The binder, an antibody Fv, covers parts of two helices, a stretch of strand and the adjoining loops of peptidyl-prolyl cis-trans isomerase-like 4 from Sphingobacteriaceae. This surface mixes acidic and hydrophobic side chains.

The target sequence, possibly a single domain, is: MTKLFVVGFPRDMDKTELLELFSLHGLVDLVTVVTDKETDVSLGYGFIHMNDEAGARRAIAALDGAEIDDRKISVRVADNKNAPVAPTPPPVKKKRPRRTF

The starting binder is: VH: QVQLVQSGGEVKKPGASVKVSCKASGYNAGIPNISWVRQAPGQGLEWMGWITRANGATKYAQKVQGRVSMTIDTHTSTANMELRSLRSDDTAVYYCAKGTIHPSDGKLLFSISVWGQGTTVTVSS VL: DVVMTQSPLSLPVTLGQPASISCRSSQSVVDSHGKTYLSWFQQRPGQSPRRLIYKASRRSSGVPDRFSGSGSGTDFTLKISRVEAEDVGVYYCMQSIQEPNTFGGGTKVEIK

Modelled complex:
Amino acid sequence: MTKLFVVGFPRDMDKTELLELFSLHGLVDLVTVVTDKETDVSLGYGFIHMNDEAGARRAIAALDGAEIDDRKISVRVADNKNAPVAPTPPPVKKKRPRRTF
Amino acid sequence: QVQLVQSGGEVKKPGASVKVSCKASGYNAGIPNISWVRQAPGQGLEWMGWITRANGATKYAQKVQGRVSMTIDTHTSTANMELRSLRSDDTAVYYCAKGTIHPSDGKLLFSISVWGQGTTVTVSS
Amino acid sequence: DVVMTQSPLSLPVTLGQPASISCRSSQSVVDSHGKTYLSWFQQRPGQSPRRLIYKASRRSSGVPDRFSGSGSGTDFTLKISRVEAEDVGVYYCMQSIQEPNTFGGGTKVEIK
């Protein structure tokens, strides 16, 4: 499992859209969108847990620097040495890979 | 800010081929996804196809299917479009443009944002 | 293919006055998430196109706020609140809900 940090996506882009996007590159175990605690509004960044390193590398190669809604996104392996201990997240349904166009 | 700079204009005879190049600069991933659009003199815009940066997958407009090839060279940050078996009605300004993506219902939708300066191709006997 | 129909084909305008351009698609350009895939481009004389609006109503970076887009489903409008001399050119709508991406026939904006 490789945890990716994704930044700069449009604030109206939700977990489902991120899951669909990253699933084009490999199996996704978990998607987290960081929101404002008071308003529950997306802050435009989050984390993608890819099932394996190969899928994570494909996702970075394809998506880092890509543009969605005139916004350039950044995708990199997350550094979480100092991450707080969190409750077990709810299961995220994995999407099967779709045919690319 | 990304810029797309295209190769210079060309004059060709019917039956020849033309290759139009499109070099990206100011894009930290090398080269974006590229769409190709053409505009005949005094006419509107006609989509020719797109190519993905990730794996070089292409989609071509039916009107040019079988005569067009699109490639990306990531080492030079350059996209190329080759149109073969030229006809006089292929006379146009050819544009490369930055493709933007949006995932929807398990597929990628391609749109168009930043355009190159255009390459005039004249096909005359 | 999705057919894009623009009106008017020619739009003479007076400086400082509003202008409005219509675009109609032959089918919905809205996805199952409610997102609209319609863009507007400006082509000044002798220049390449420039994107003004995407997703029907969102202005591209650097586009003056006198340009606005609206509409839904199959009917869309580009408005210029106060026309300036630099706004002369041809305007195109484009759908990106499917391939091929298709453009309207264009609306030529001229100063009277």

Numbering runs sequentially along each chain, without an antibody numbering scheme. All structures and binding outcomes here are computed predictions, not measurements. Each mutant is made from and compared with the parent sequence, the best design so far.

What happens to binding in the light-chain S32R mutant? It likely goes up. This CDR-L1 serine has no steady contact, whereas arginine forms a salt bridge with target E20, a plausible source of the gain. Heavy-chain I101 also gains packing on target I68, though heavy-chain H102 loses its hydrogen bond to target E17. The mutant becomes the parent sequence.

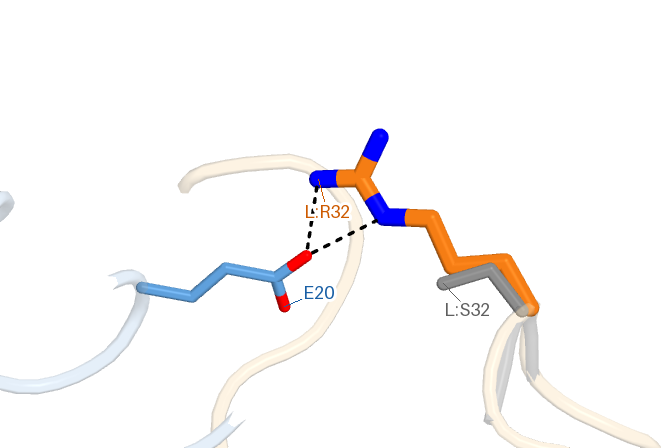
Light-chain S32R near target E20, with the old side chain overlaid in gray, the new one in orange and the target in blue. Only one of the repeated predictions is pictured each time, with dashes for its possible hydrogen bonds; the text counts only contacts that most of the models share.

Could heavy-chain G56T and S113G boost affinity? No, binding likely stays level. Position 56 in CDR-H2 has no steady contact either way, and CDR-H3 S113 only grazes target D70, so little is lost with glycine. Neither is kept.

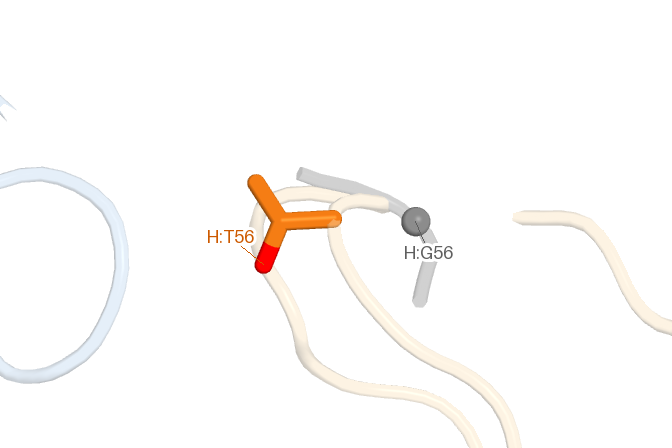
Heavy-chain G56T, with no target residue close enough to draw.

Do heavy-chain Y27H and P103V favour or disfavour binding? They strongly favour it in the prediction. In CDR-H3, proline packs on target L21, while valine reaches E20, L21 and L24. In CDR-H1, histidine gives up tyrosine's hydrogen bond to the target G65 backbone and its packing on E67 and K72. Wider hydrophobic coverage may help, but neither substitution can be credited alone. Both enter the parent sequence.

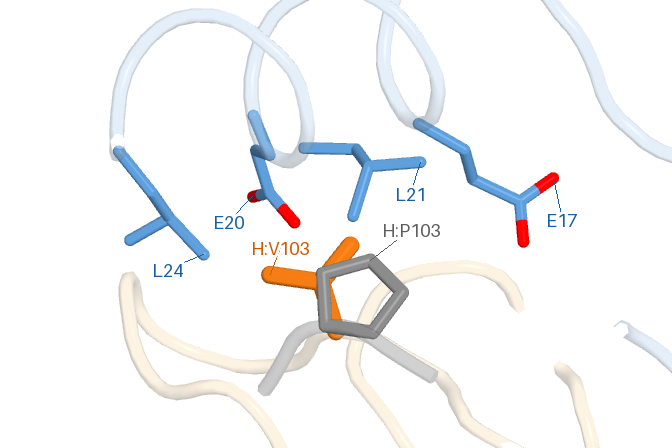
Heavy-chain P103V with target E17, E20, L21 and L24.

What happens with heavy-chain L108V and S113F, both in CDR-H3? Predicted binding falls sharply. Valine still packs on target L24, but phenylalanine now lies against D70, and heavy-chain I101 loses target A66. A bulky ring beside a carboxylate may disturb the loop, or valine may be too short. Both are dropped.

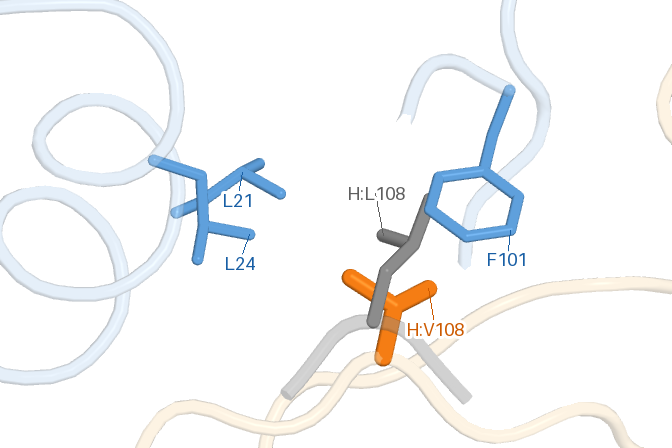
Heavy-chain L108V with target L21, L24 and F101.

Could heavy-chain N28D and L108M strengthen binding? No, it likely holds steady. In CDR-H1, aspartate trades a backbone hydrogen bond with target K72 for a salt bridge, but approaches the like-charged E67, so the effects may cancel. Methionine packs on target L24 as leucine does. The parent sequence stands.

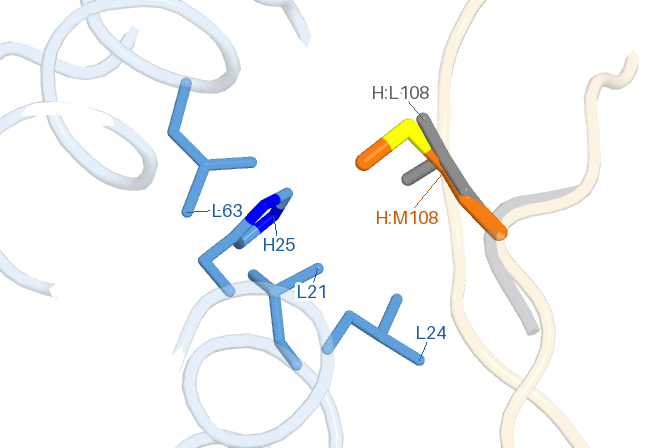
Heavy-chain L108M with target L21, L24, H25 and L63.

Do heavy-chain R53H and L108E help or hinder binding? They are predicted to hinder it. Histidine loses the CDR-H2 arginine's hydrogen bond to the target D64 backbone. Glutamate only brushes target L21, L24 and L63, a greasy patch ill suited to a charge. Either loss could matter, and neither substitution is kept.

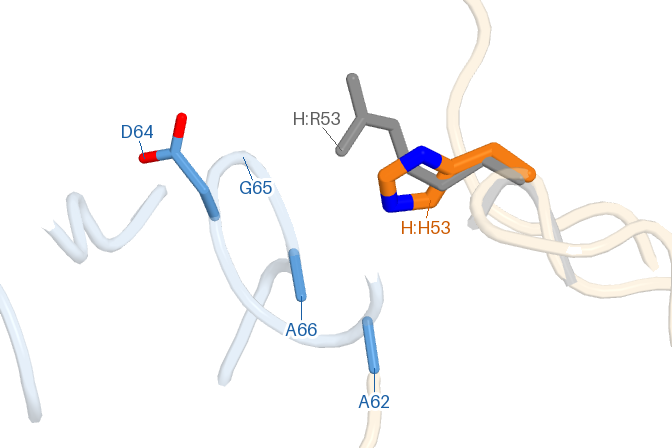
Heavy-chain R53H with target A62, D64, G65 and A66.

How does binding respond to heavy-chain I101G and S104A in CDR-H3? It likely drops steeply. Glycine keeps the backbone hydrogen bond with target E67 but has no side chain to pack on A66 and I68. Alanine removes only a glancing contact with target E20, making the lost isoleucine the likelier cause. Both are discarded.

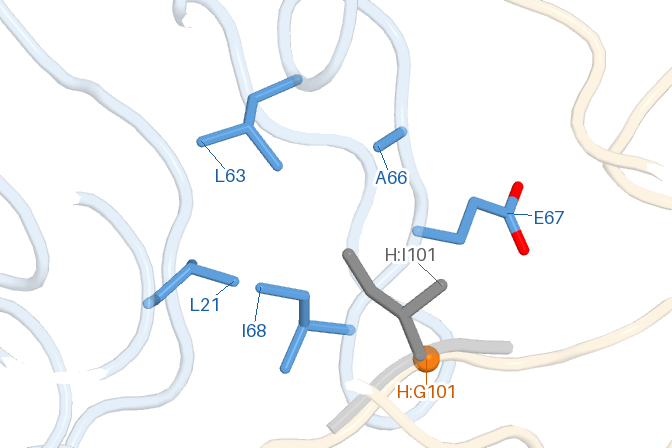
Heavy-chain I101G with target L21, L63, A66, E67 and I68.

Could heavy-chain I101L and light-chain K35T raise affinity? No, predicted binding is far worse. The mutant cannot be placed reliably on the target, so its contacts are unknown. It alters the isoleucine's shape and removes a CDR-L1 lysine that bonds to the target D12 backbone and pairs with E17. Either might be responsible, and the parent sequence stays.

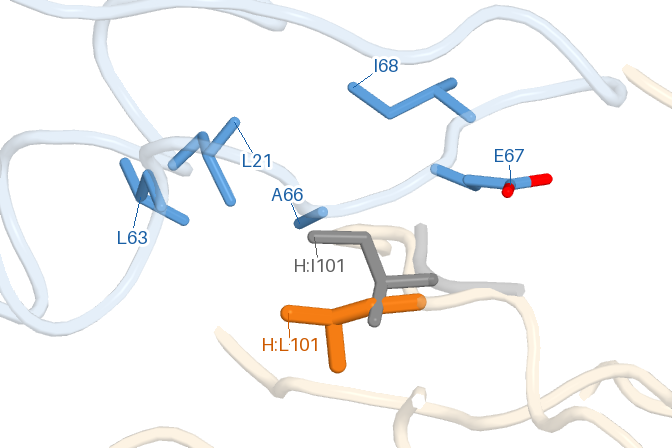
Heavy-chain I101L laid onto the earlier pose, with target L21, L63, A66, E67 and I68.

Do light-chain Y37L and K55I favour binding? They heavily disfavour it in the model. Position 37 in CDR-L1 has no steady contact either way. In CDR-L2, isoleucine still packs on target D69 but cannot replace lysine's salt bridge. Heavy-chain CDR-H3 also gains contacts with D69 while losing packing on A66 and E67. The missing charge is a plausible cause, though tyrosine may support the loops. Neither is retained.

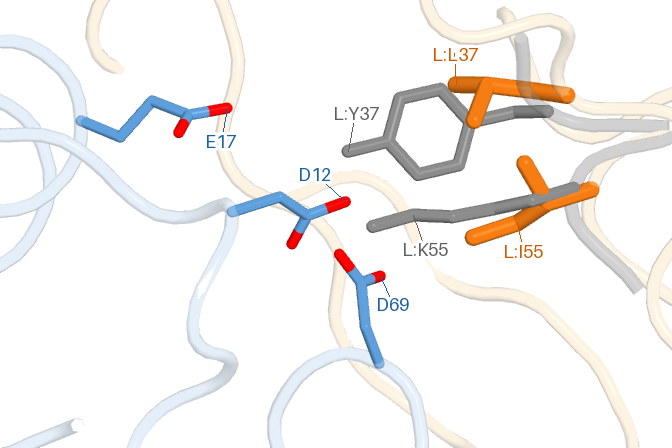
Light-chain K55I and Y37L with target D12, E17 and D69.

What happens with heavy-chain A54P and T100S? Binding likely improves. In CDR-H3, threonine packs on target E67, while the smaller serine also reaches I68 and hydrogen-bonds to both the backbone and side chain of D70. In CDR-H2, proline exchanges packing on target A62 for a faint touch on A61. The contacts point to serine, without isolating it. Both join the parent sequence.

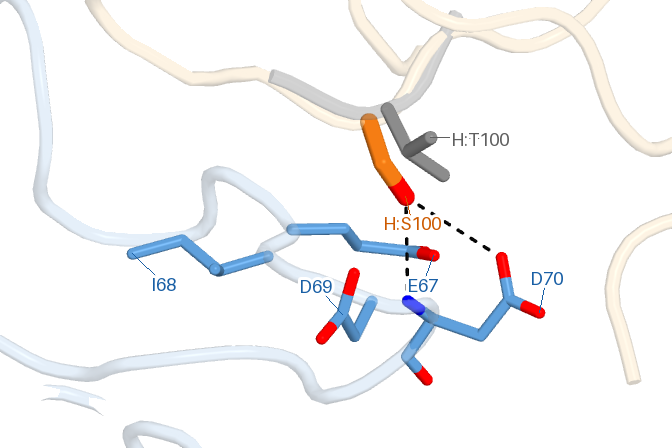
Heavy-chain T100S with target E67, I68, D69 and D70.

Could heavy-chain I101F and light-chain R32K tighten binding? No, they likely weaken it greatly. Lysine preserves the salt bridge with target E20. Phenylalanine extends packing from target I68 to L21, L63, A66 and E67, but heavy-chain S100 loses its packing and heavy-chain V103 leaves target L24. The ring may crowd its neighbours out. Both are dropped.

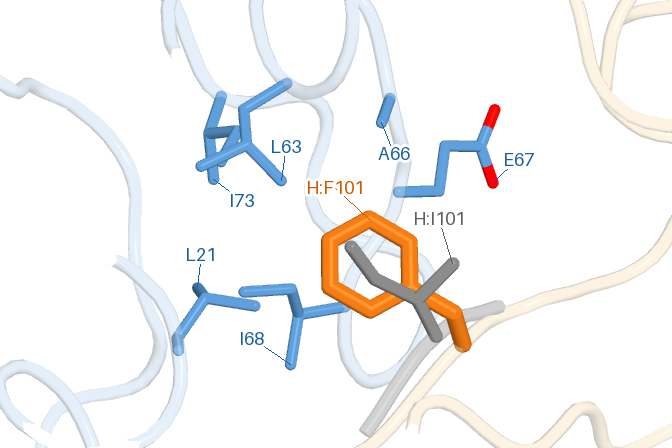
Heavy-chain I101F with target L21, L63, A66, E67, I68 and I73.

Do heavy-chain N28Y and L108W help or hinder? They are expected to hinder binding severely. Tyrosine loses the backbone hydrogen bond with target K72. Tryptophan spreads beyond target L24 to H25, A62 and L63, and may be too bulky despite the extra contact. The parent sequence is unchanged.

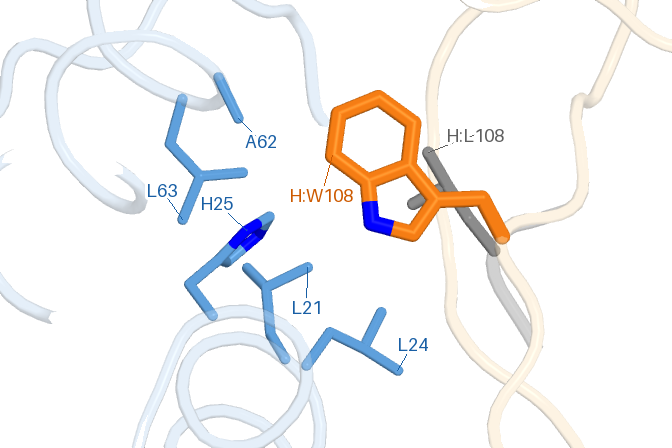
Heavy-chain L108W with target L21, L24, H25, A62 and L63.

What does heavy-chain D105N do to binding? It likely stays put. This CDR-H3 aspartate only skims target E20 and asparagine makes no steady contact, so the charge seems unimportant here. The substitution is not kept.

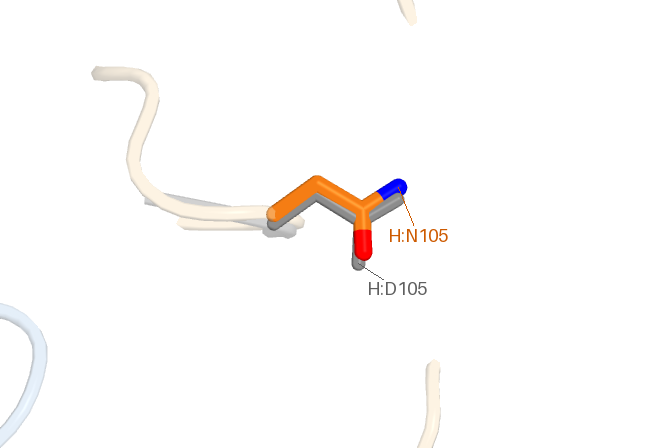
Heavy-chain D105N, with no target residue close enough to draw.

Could heavy-chain S104N and light-chain D31S boost affinity? Yes, they likely do. Serine removes a CDR-L1 negative charge near target E17, presumably easing repulsion. Asparagine, replacing a serine with no steady contact, only grazes target E20, but the backbones of heavy-chain D105 and G106 now hydrogen-bond to it. Light-chain R32 loses its salt bridge to E20, so that pairing appears dispensable in this pose. Both substitutions enter the parent sequence.

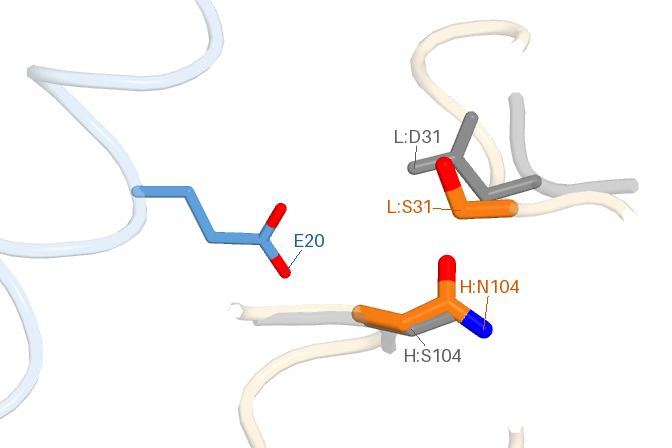
Heavy-chain S104N and light-chain D31S with target E20.

Do light-chain R32H and K55R favour or disfavour binding? They do neither, by prediction. Histidine gives up what is now a marginal contact with target E20. Arginine at 55 keeps the salt bridge to target D69 and adds one to D12, with no evident net benefit. Neither is carried forward.

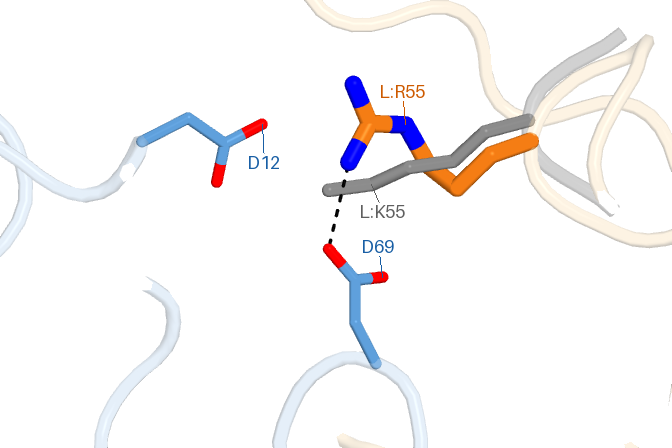
Light-chain K55R with target D12 and D69.

What happens in the light-chain Y54W mutant? Binding likely stays about the same. This framework tyrosine lightly touches target D69 and D70. Tryptophan packs on D69, but light-chain K55 stops doing so, suggesting an even trade. Tyrosine stays.

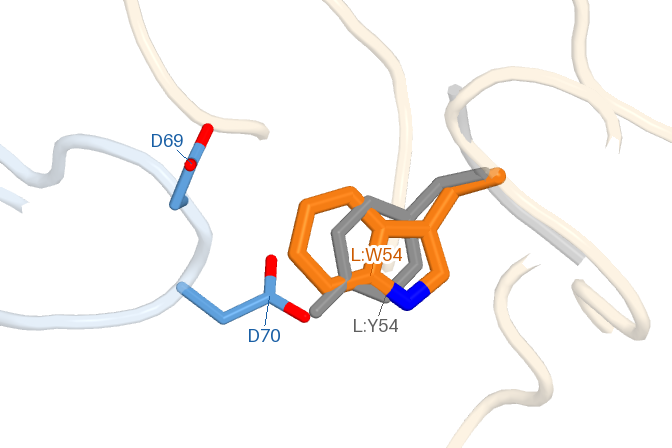
Light-chain Y54W with target D69 and D70.

Could heavy-chain R53K and V103P improve affinity? No, it likely remains level. Lysine keeps the hydrogen bond to the target D64 backbone but loses contact with A61 and G65. Proline packs on target E17, E20 and L21, giving up L24. Its harmless return cautions against crediting valine alone for the earlier large gain. The parent sequence stands.

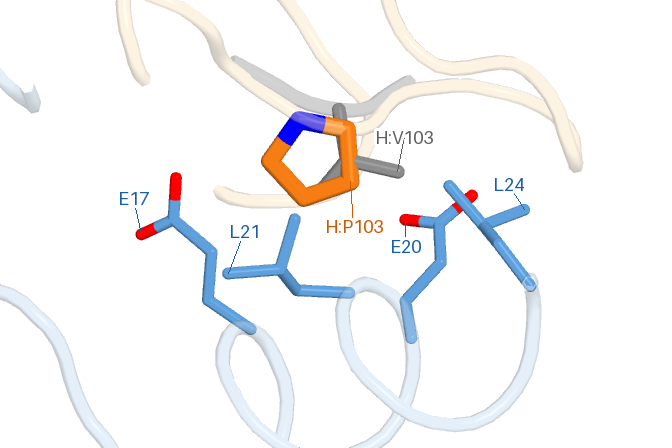
Heavy-chain V103P with target E17, E20, L21 and L24.

Does heavy-chain P54V help or hinder binding? Likely neither. Valine packs on target A61, which proline only brushes, but heavy-chain S100 loses a hydrogen bond to the target D69 backbone. Position 54 seems tolerant, and proline stays.

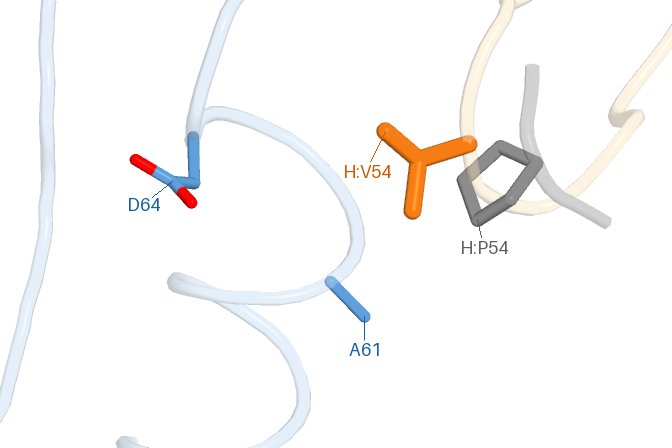
Heavy-chain P54V with target A61 and D64.

The best design carries heavy-chain Y27H, A54P, T100S, P103V and S104N with light-chain D31S and S32R. It is predicted to bind far better than the starting binder, with a confidently modelled interface.

Its sequence is: VH: QVQLVQSGGEVKKPGASVKVSCKASGHNAGIPNISWVRQAPGQGLEWMGWITRPNGATKYAQKVQGRVSMTIDTHTSTANMELRSLRSDDTAVYYCAKGSIHVNDGKLLFSISVWGQGTTVTVSS VL: DVVMTQSPLSLPVTLGQPASISCRSSQSVVSRHGKTYLSWFQQRPGQSPRRLIYKASRRSSGVPDRFSGSGSGTDFTLKISRVEAEDVGVYYCMQSIQEPNTFGGGTKVEIK

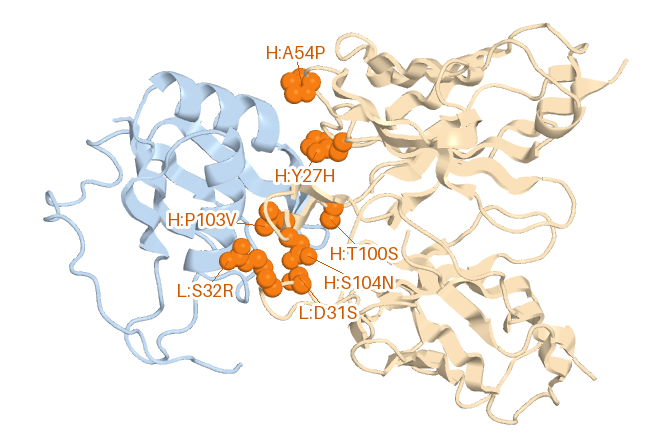
The final complex, with the target in pale blue, the binder in pale orange and the changed side chains as orange spheres.

Against this target, the predictions favour a CDR-H3 with moderately sized hydrophobic side chains: isoleucine at heavy-chain 101 on target A66 and I68, valine or proline at 103 on L21, and leucine or methionine at 108 on L24. Hydrogen bonds appear to secure this core, from heavy-chain S100 to target D69 and D70, from the heavy-chain I101 backbone to E67, and from arginine or lysine at heavy-chain 53 to the D64 backbone.

Around the core, the predictions favour positive charges facing the target's acids: heavy-chain K98 at E67, light-chain K35 at D12 and E17, light-chain R51 at D70, light-chain R58 at D12 and D69, and lysine or arginine at light-chain 55 at D69. They argue against replacing heavy-chain I101, placing bulky rings or a charge at heavy-chain 108, removing the positive charge at light-chain 35 or 55, and leaving an acid near target E17. These warnings come from paired substitutions, so each position's share remains an inference.